# A nanobody against a bacterial isochorismatase-like protein

The starting design is a 126-residue nanobody (VHH) modelled against a bacterial isochorismatase-like domain-containing protein. All structures and binding effects described here come from computation, and none has been measured.

Target sequence: MQNYYLKRDSSYVRYFSALQPGCLDYIIYRCETVVVPNIRLLLCHFRKQGLPVLFLRLCGTDPERNDLHRFFRETYRKGKRAGFDDVYPLAGDRYADIIDEIKPLPSERVIDKTTFSPFTNTAFAMILNESGISTLVLSGLSTSQCVESTARDASDCGYQIIQIEDAQADYDEMSHNSSLFSSQGVCGGFIISTGDYLKAGLAESACLSST

Starting nanobody: QVQLVESGGGLVQPGGSLRLSCAASGSISEFSFMGWYRQAPGKQRELVAHIIGNGLKFYADSVKGRFTISRDNAKNTVYLQMNSLKPEDTAVYYCNELRFKRSEFYGGLRLTESSWGQGTQVTVSS

Folding the sequences together gives this model.
Amino acid sequence: MQNYYLKRDSSYVRYFSALQPGCLDYIIYRCETVVVPNIRLLLCHFRKQGLPVLFLRLCGTDPERNDLHRFFRETYRKGKRAGFDDVYPLAGDRYADIIDEIKPLPSERVIDKTTFSPFTNTAFAMILNESGISTLVLSGLSTSQCVESTARDASDCGYQIIQIEDAQADYDEMSHNSSLFSSQGVCGGFIISTGDYLKAGLAESACLSST
Amino acid sequence: QVQLVESGGGLVQPGGSLRLSCAASGSISEFSFMGWYRQAPGKQRELVAHIIGNGLKFYADSVKGRFTISRDNAKNTVYLQMNSLKPEDTAVYYCNELRFKRSEFYGGLRLTESSWGQGTQVTVSS
Repeated sequence: MQNYYLKRDSSYVRYFSALQPGCLDYIIYRCETVVVPNIRLLLCHFRKQGLPVLFLRLCGTDPERNDLHRFFRETYRKGKRAGFDDVYPLAGDRYADIIDEIKPLPSERVIDKTTFSPFTNTAFAMILNESGISTLVLSGLSTSQCVESTARDASDCGYQIIQIEDAQADYDEMSHNSSLFSSQGVCGGFIISTGDYLKAGLAESACLSST
Repeated sequence: QVQLVESGGGLVQPGGSLRLSCAASGSISEFSFMGWYRQAPGKQRELVAHIIGNGLKFYADSVKGRFTISRDNAKNTVYLQMNSLKPEDTAVYYCNELRFKRSEFYGGLRLTESSWGQGTQVTVSS
């Protein structure tokens, strides 16, 4: 949940809106009205219970984005050729920061990744193991991309996975629903709403992850 | 509506053990969350442990390593094995069932019902 995915003045939003007007309207609206409010409720619950919270940012440090996965790097290059210089901002840029509405606490870890899965070339797995975490409660963007990649890799590593369906979004409902359909039985654990997760009063050794 | 009946409470010395049982009078689906909550005098009811249909277990930090939740599907019964009991474990213990249905497309859990037992007193005192 970084500023460049959601702020209308970012190079990312401007570029994709120029390619296809209105193509980000659904995901931005769903984030503002559903996903962000639900992440705030989950953060409140985790912080009140003293449960660990981890944040993930997609950003690199290479000015040419050579350190990003080819999908993001090629998108950056296309954007730059079209006059949009910062489609994928560098780690030092404010647009790479987590949005203020769900701002990490100083005690909470923020891990930078350069690809879909946080398990690739990061300290994520080490931090989970050091913290004794066995269950991941997943939220963020996008359901079919970074969130699904996280779920599948974490499942392969032996973690139990709880996906919070209304604390995630994709670029459309079909991509969101198809991702949850295809991953529901193979990632271990279950899919649940924010409201029902909180009503169940679950006190996991889990970590909330946000892309 | 499922009826939940707790048993196994009582008075025990610090360091002792008790095993709570929660018997359900109706069918318990594999999608039900079964659990134990407790409420000490003047405190809010708090989660102790849950067990979920595929055997996934959750424990409050205050009881980890001392309490074990288990389920016998053939008897429709959930157990809480409480070891190394402390005076702060003194409370009324309630069995709870959360029933879910699956959403039509991707099978997301939708809470439909929450049922509670009458409670069983656990007292840890010298």

Residues are numbered sequentially along each chain, without an antibody scheme.

The nanobody's long CDR3 loop supplies much of the interface. Its Leu109 forms a backbone hydrogen bond with Ile191 in a target strand and rests against the adjacent Phe190, while its Phe100 meets target Ile192. Binder Phe105 and Tyr106 lie along the target helix bearing Asn177, Leu180 and Phe181. Binder Tyr106 and Arg110 make polar contacts with target Glu165, and binder Leu98 and Leu111 touch a second helical stretch, at target Asp196, Lys199 and Ala200.

Outside CDR3, binder Phe33, Leu47, His50 and Ile52 cover a hydrophobic patch formed by target Phe190 and Leu202.

## Y106H + L109I

The Y106H + L109I mutant is strongly disfavored by the calculation relative to the starting design. Binder Tyr106 originally hydrogen-bonds to target Glu165 and lies against the helix, while binder Leu109 sits on target Phe190. Histidine has less reach than tyrosine, and isoleucine branches closer to the backbone, so either could disturb the fit. The mutant cannot be placed reliably on the target, which leaves the cause open.

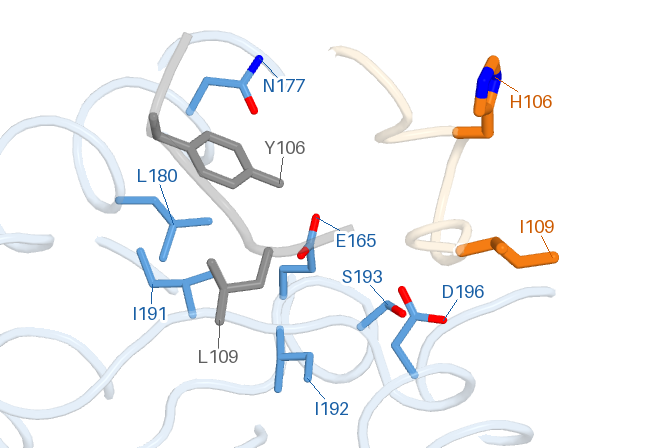
Y106H + L109I laid onto the earlier pose near target Glu165, Asn177 and Ile191, with old side chains gray, new ones orange and target residues blue. Dashes in these pictures mark polar contacts in a single prediction; the text counts only contacts that most of the models share.

## F33V + L109V

F33V + L109V is predicted to impair binding severely. In the starting design both binder residues touch target Phe190, and Phe33 also reaches target Leu202. Two small valines would probably leave this patch poorly covered, although there is no dependable model of the mutant complex to show it.

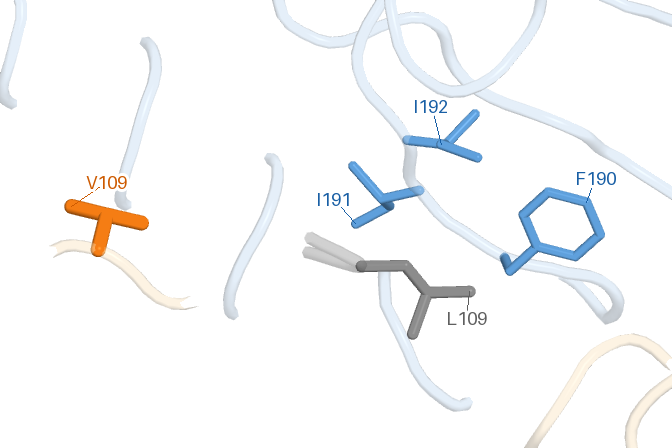
L109V superimposed on the earlier pose, beside target Phe190, Ile191 and Ile192.

## F33Y + L109M

The calculation also heavily disfavors F33Y + L109M. These mutations roughly preserve the bulk around target Phe190, but tyrosine brings a hydroxyl to a nonpolar patch and methionine is more flexible than leucine. No convincing binding geometry emerges, suggesting that size alone is insufficient at one or both positions.

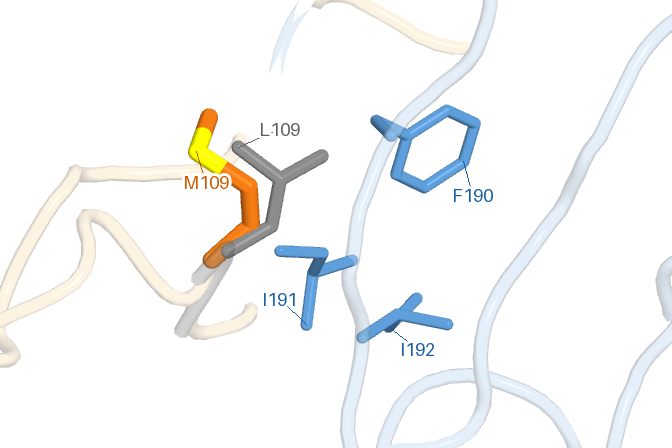
L109M with target Phe190, Ile191 and Ile192.

## Y106T + R110K

Y106T + R110K is predicted to improve binding and becomes the best design so far. Binder Thr106 keeps the hydrogen bond to target Glu165 and the contacts with Asn177 and Leu180. It gives up the rest of the tyrosine's packing but gains a backbone-to-backbone hydrogen bond with target Phe181, perhaps because a shorter side chain lets the loop approach the helix.

Binder Lys110 loses the arginine's salt bridge to Glu165 and only grazes target Asp196. Elsewhere, binder Lys64 gains a hydrogen bond to target Ser205, while binder Tyr37, His50 and Phe105 lose contacts. With so much rearranged, the gain cannot be assigned to one mutation.

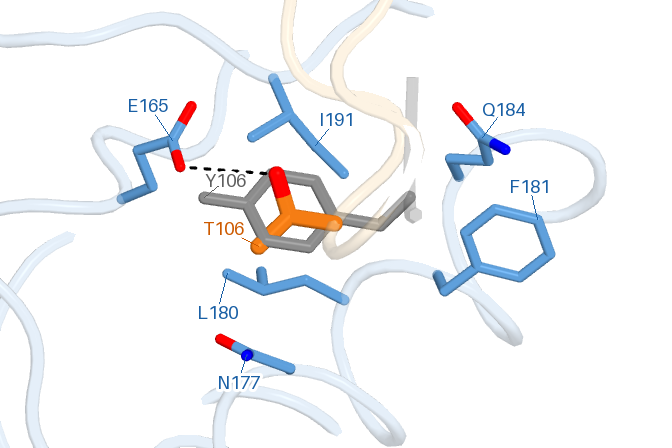
Y106T among target Glu165, Asn177, Leu180 and Phe181.

## L56F + F100L

Added to this new background, L56F + F100L is disfavored by the calculation. Binder Phe56 retains the leucine's contact with target Gln160 and adds Gly188, but binder Leu100 scarcely reaches target Ile192, where the phenylalanine had packed. The Lys64 hydrogen bond also disappears. Poorer coverage of the strand may outweigh the added contact.

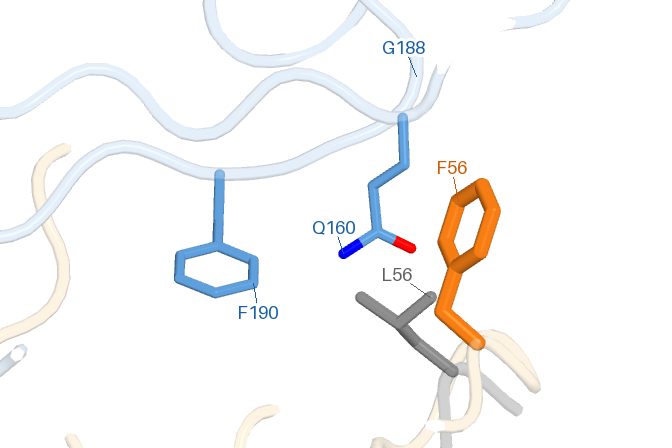
L56F beside target Gln160, Gly188 and Phe190.

## R102H + G108W

R102H + G108W is predicted to impair binding greatly. In the best design so far, binder Arg102 hydrogen-bonds to target Gln184, and binder Gly108 brushes target Glu165 and Ile191. Histidine may be too short to keep that bond, and tryptophan may not fit where glycine lies. Both ideas are conjecture, since the mutant has no reliable placement.

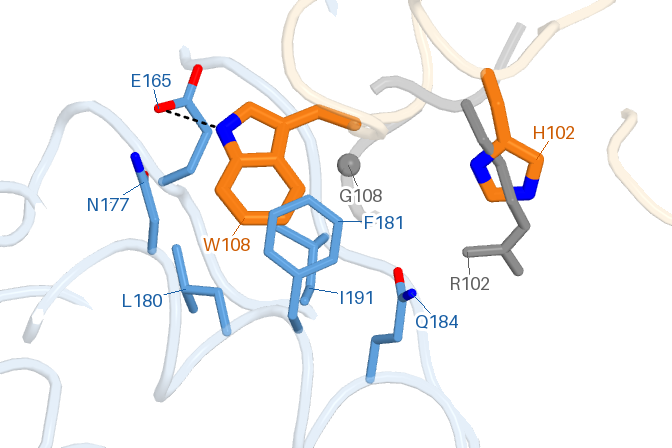
R102H + G108W near target Glu165, Gln184 and Ile191.

## F58H + L109G

The calculation strongly disfavors F58H + L109G. Before mutation, binder Phe58 lies against target Ile162, Leu202 and Glu204. Histidine makes this position smaller and more polar, while glycine at 109 removes the side chain that meets target Phe190 and may loosen the paired backbone. The mutant's position is too uncertain to separate these effects.

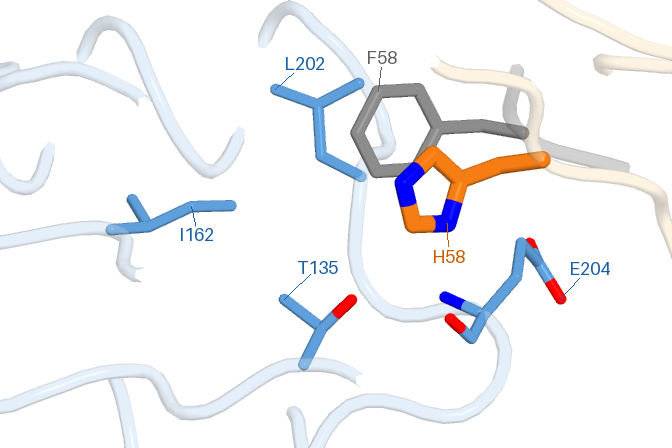
F58H overlaid on the earlier pose, with target Ile162, Leu202 and Glu204.

## L56M + F105Q

L56M + F105Q is favored by the calculation, and both mutations are carried forward. Binder Met56 keeps the contact with target Gln160 and also reaches Phe190, plausibly because its unbranched chain can bend toward the ring. Binder Phe105 by now only skims target Asn177 and Phe181, and glutamine does the same. Replacing an underused aromatic ring with a polar group probably costs little, though neither mutation is tested alone.

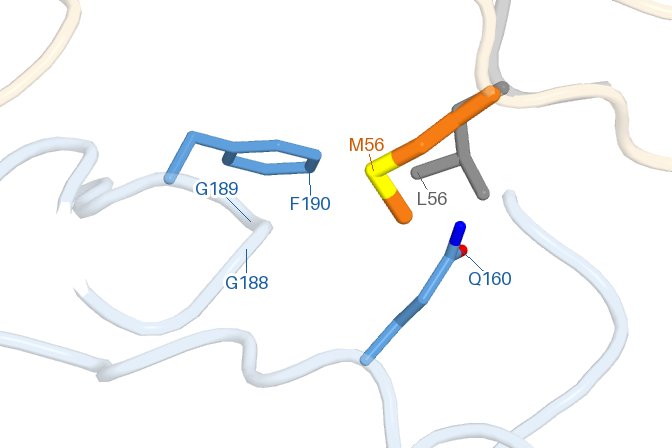
L56M near target Gln160, Gly189 and Phe190.

## K57A + T106Y

K57A + T106Y is predicted to impair binding. The restored binder Tyr106 recovers its broad packing and still hydrogen-bonds to target Glu165, but a backbone hydrogen bond to target Gln184 replaces the one to Phe181. Binder position 57 goes from no steady contact to a faint touch on target Glu204. The result is consistent with a preference for threonine at 106 despite its smaller footprint, although K57A may contribute.

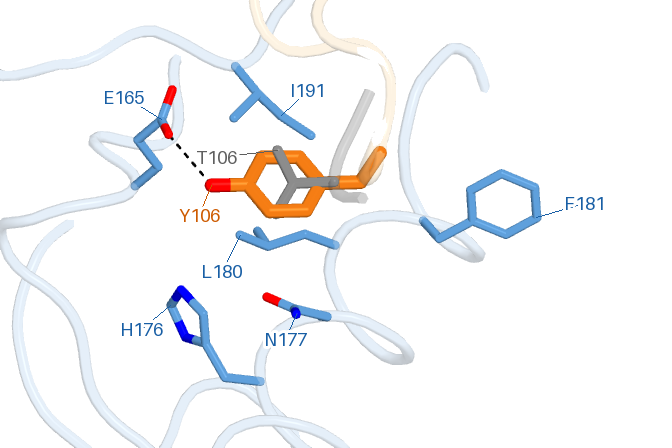
T106Y with target Glu165, Asn177, Leu180 and Phe181.

## F58Q + G108L

F58Q + G108L is sharply disfavored by the calculation. Glutamine replaces the binder ring that rests on target Leu202, and leucine adds bulk close to target Glu165 and Ile191. No trustworthy complex results. Lost hydrophobic contact and crowding of the loop are both plausible causes.

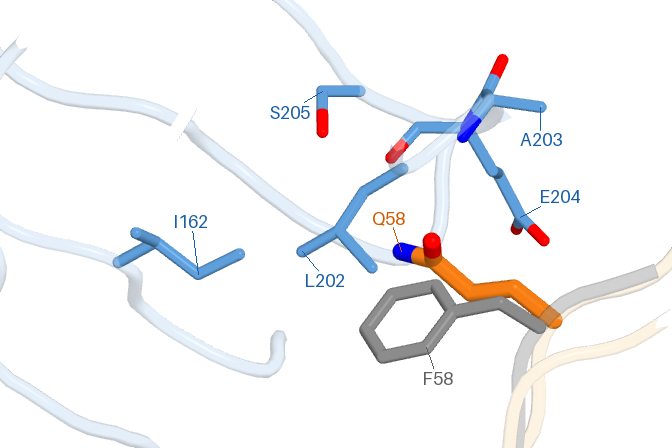
F58Q placed on the earlier pose, near target Ile162, Leu202 and Glu204.

## F33W + S103R

F33W + S103R is predicted to improve binding, and the mutant becomes the best design so far. Binder Phe33 at this stage touches target Phe190 and Ala200, and the larger tryptophan spans both and Leu202 as well. Binder Ser103 has no steady partner, whereas Arg103 forms a salt bridge with target Glu165, restoring the kind of pairing lost with R110K.

Wider hydrophobic coverage and charge complementarity could each help. The gain comes even though binder Met56 loses its contact with Phe190.

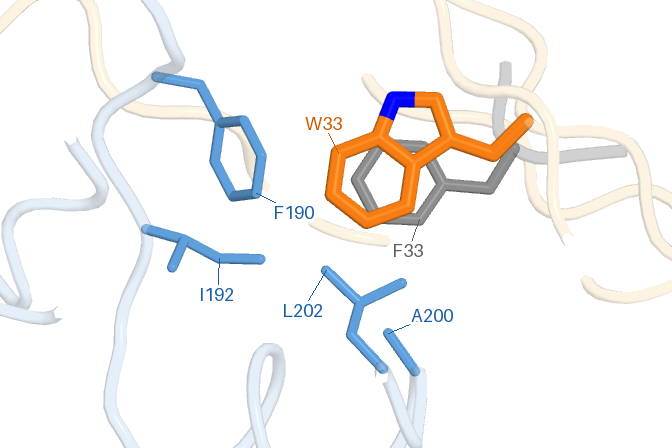
F33W among target Phe190, Ile192, Ala200 and Leu202.

## K57L + L109F

Against this design, K57L + L109F is strongly disfavored by the calculation. Neither lysine nor leucine at binder position 57 engages the target steadily. Binder Phe109 keeps the leucine's contact with target Phe190 and its backbone bond to Ile191, and binder Phe58 and Phe100 even gain packing. The contacts do not explain the loss.

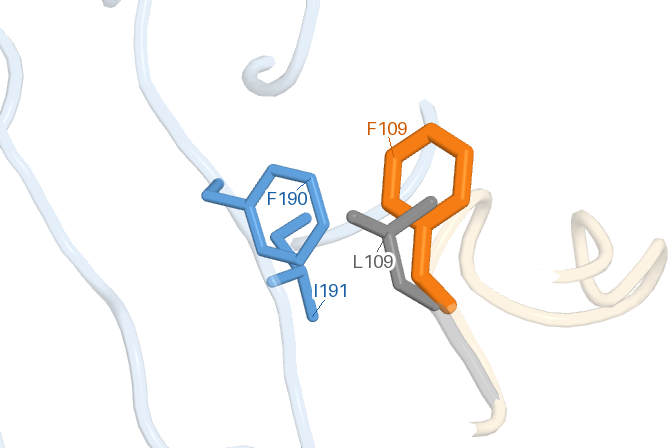
L109F beside target Phe190 and Ile191.

## I52L + L109F

I52L + L109F is predicted to impair binding. Binder Leu52 touches target Phe190, as isoleucine did. Binder Phe109 preserves the backbone bond to target Ile191 but here no longer packs against Phe190. That loss cannot be a general explanation for L109F, since the preceding mutant keeps the contact and fares worse.

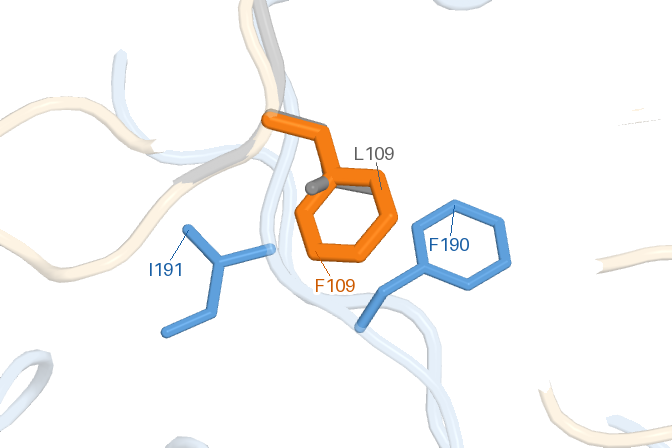
L109F from the I52L + L109F mutant, with target Phe190 and Ile191.

## Y59I + L109F

The calculation heavily disfavors Y59I + L109F. Binder position 59 loses only glancing contacts with target Ala203 and Glu204, and Phe109 retains both interactions with the strand. Binder Met56, Lys57 and Phe58 gain contacts with target Ile162, Gln160 and Thr135, respectively. Again the interface offers no clear reason for the outcome.

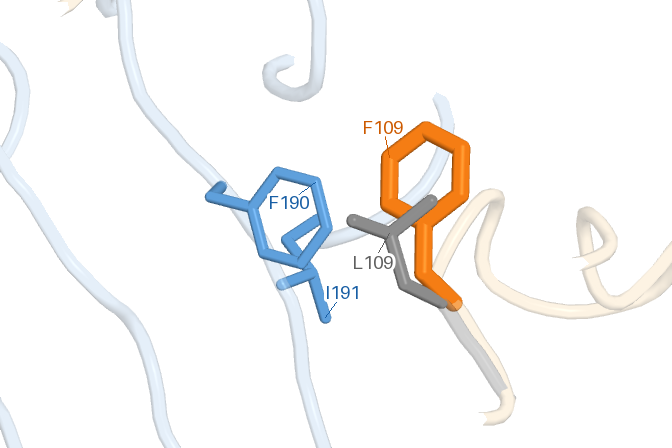
L109F from the Y59I + L109F mutant, next to target Phe190 and Ile191.

## L109F + S114E

L109F + S114E is predicted to impair binding severely. Binder Glu114 lightly touches target Lys199, where serine had no steady contact, but forms no salt bridge. Phe109 keeps the strand interactions, and binder Phe100 gains contact with target Phe190. Although these changes look harmless, repeated losses with different partners cast suspicion on L109F.

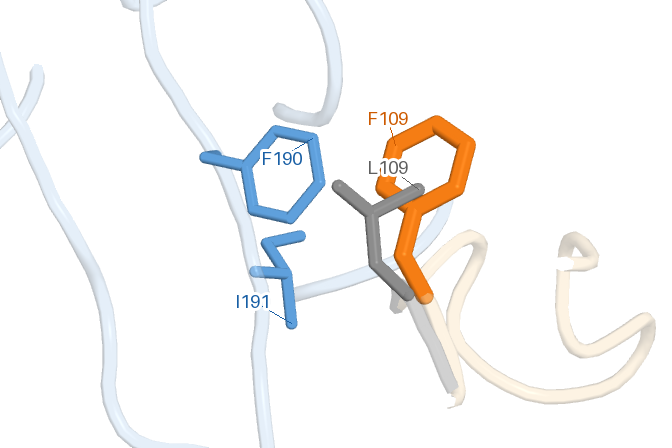
L109F from the L109F + S114E mutant, near target Phe190 and Ile191.

## I52L + K57L

I52L + K57L leaves predicted binding essentially unchanged and is not carried forward. Binder Leu52 still rests on target Phe190, position 57 still lacks a steady partner, and binder Met56 regains contact with Phe190. Each mutation is disfavored alongside L109F, yet together they are tolerated. This strengthens the inference that phenylalanine at 109 causes those losses.

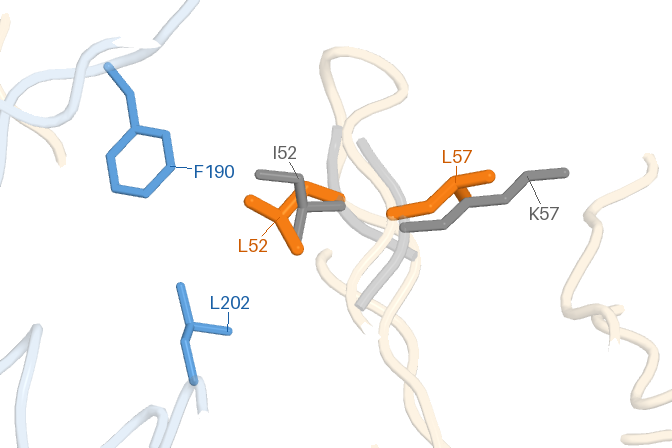
I52L + K57L with target Phe190 and Leu202.

## F100E + G108D

F100E + G108D is strongly disfavored by the calculation. Glutamate replaces the binder ring covering target Ile192, and aspartate replaces the glycine near target Glu165. The mutant has no credible docked structure, but a charge against a hydrophobic side chain and two acids close together would both be expected to hurt.

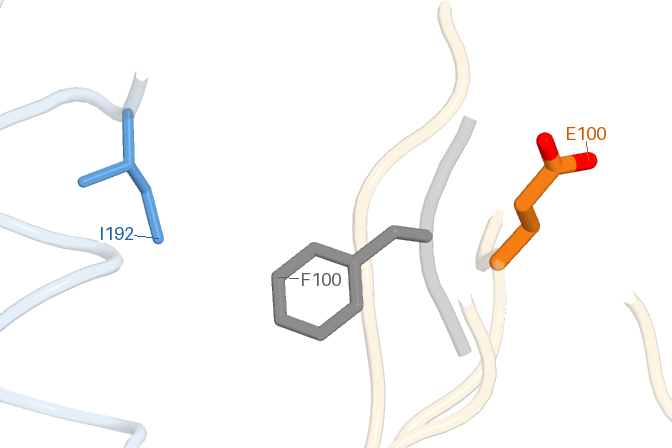
F100E laid onto the earlier pose, beside target Ile192.

## The final design

The best design overall is F33W + L56M + S103R + F105Q + Y106T + R110K. It is strongly favored over the starting design by the calculation, and its interface is predicted with moderate confidence.

Final nanobody: QVQLVESGGGLVQPGGSLRLSCAASGSISEFSWMGWYRQAPGKQRELVAHIIGNGMKFYADSVKGRFTISRDNAKNTVYLQMNSLKPEDTAVYYCNELRFKRREQTGGLKLTESSWGQGTQVTVSS

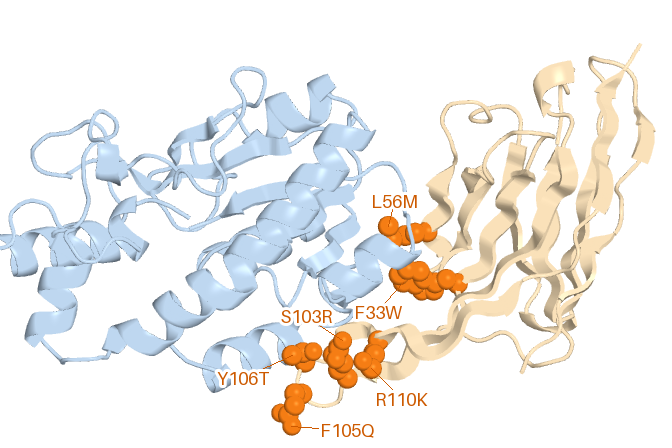
The final complex, with the target pale blue, the binder pale orange and side chains that differ from the start as orange spheres.

## What this target wants from a binder

The predictions favor hydrophobic coverage of target Phe190, Ile192, Ala200 and Leu202, together with backbone pairing to Ile191. On the binder, this means leucine at 109, a large aromatic residue such as tryptophan at 33, phenylalanine at 58 and 100, and isoleucine or leucine at 52. Binder Leu98 and Leu111 remain against the helical stretch from Asp196 to Ala200, and a flexible Met56 meets target Gln160.

Around target Glu165 and the nearby helix, the favored binder side chains are polar: Thr106 for hydrogen bonding at close range, Arg103 for a salt bridge and Arg102 to reach target Gln184. Position 105 needs no aromatic ring. Because the mutations come in pairs, these individual preferences remain inferences.

The predictions argue against replacing binder Leu109, as every mutant that does so is disfavored, even when its contacts survive. They also discourage bulk or negative charge at Gly108, and smaller or polar side chains in place of Phe58 and Phe100.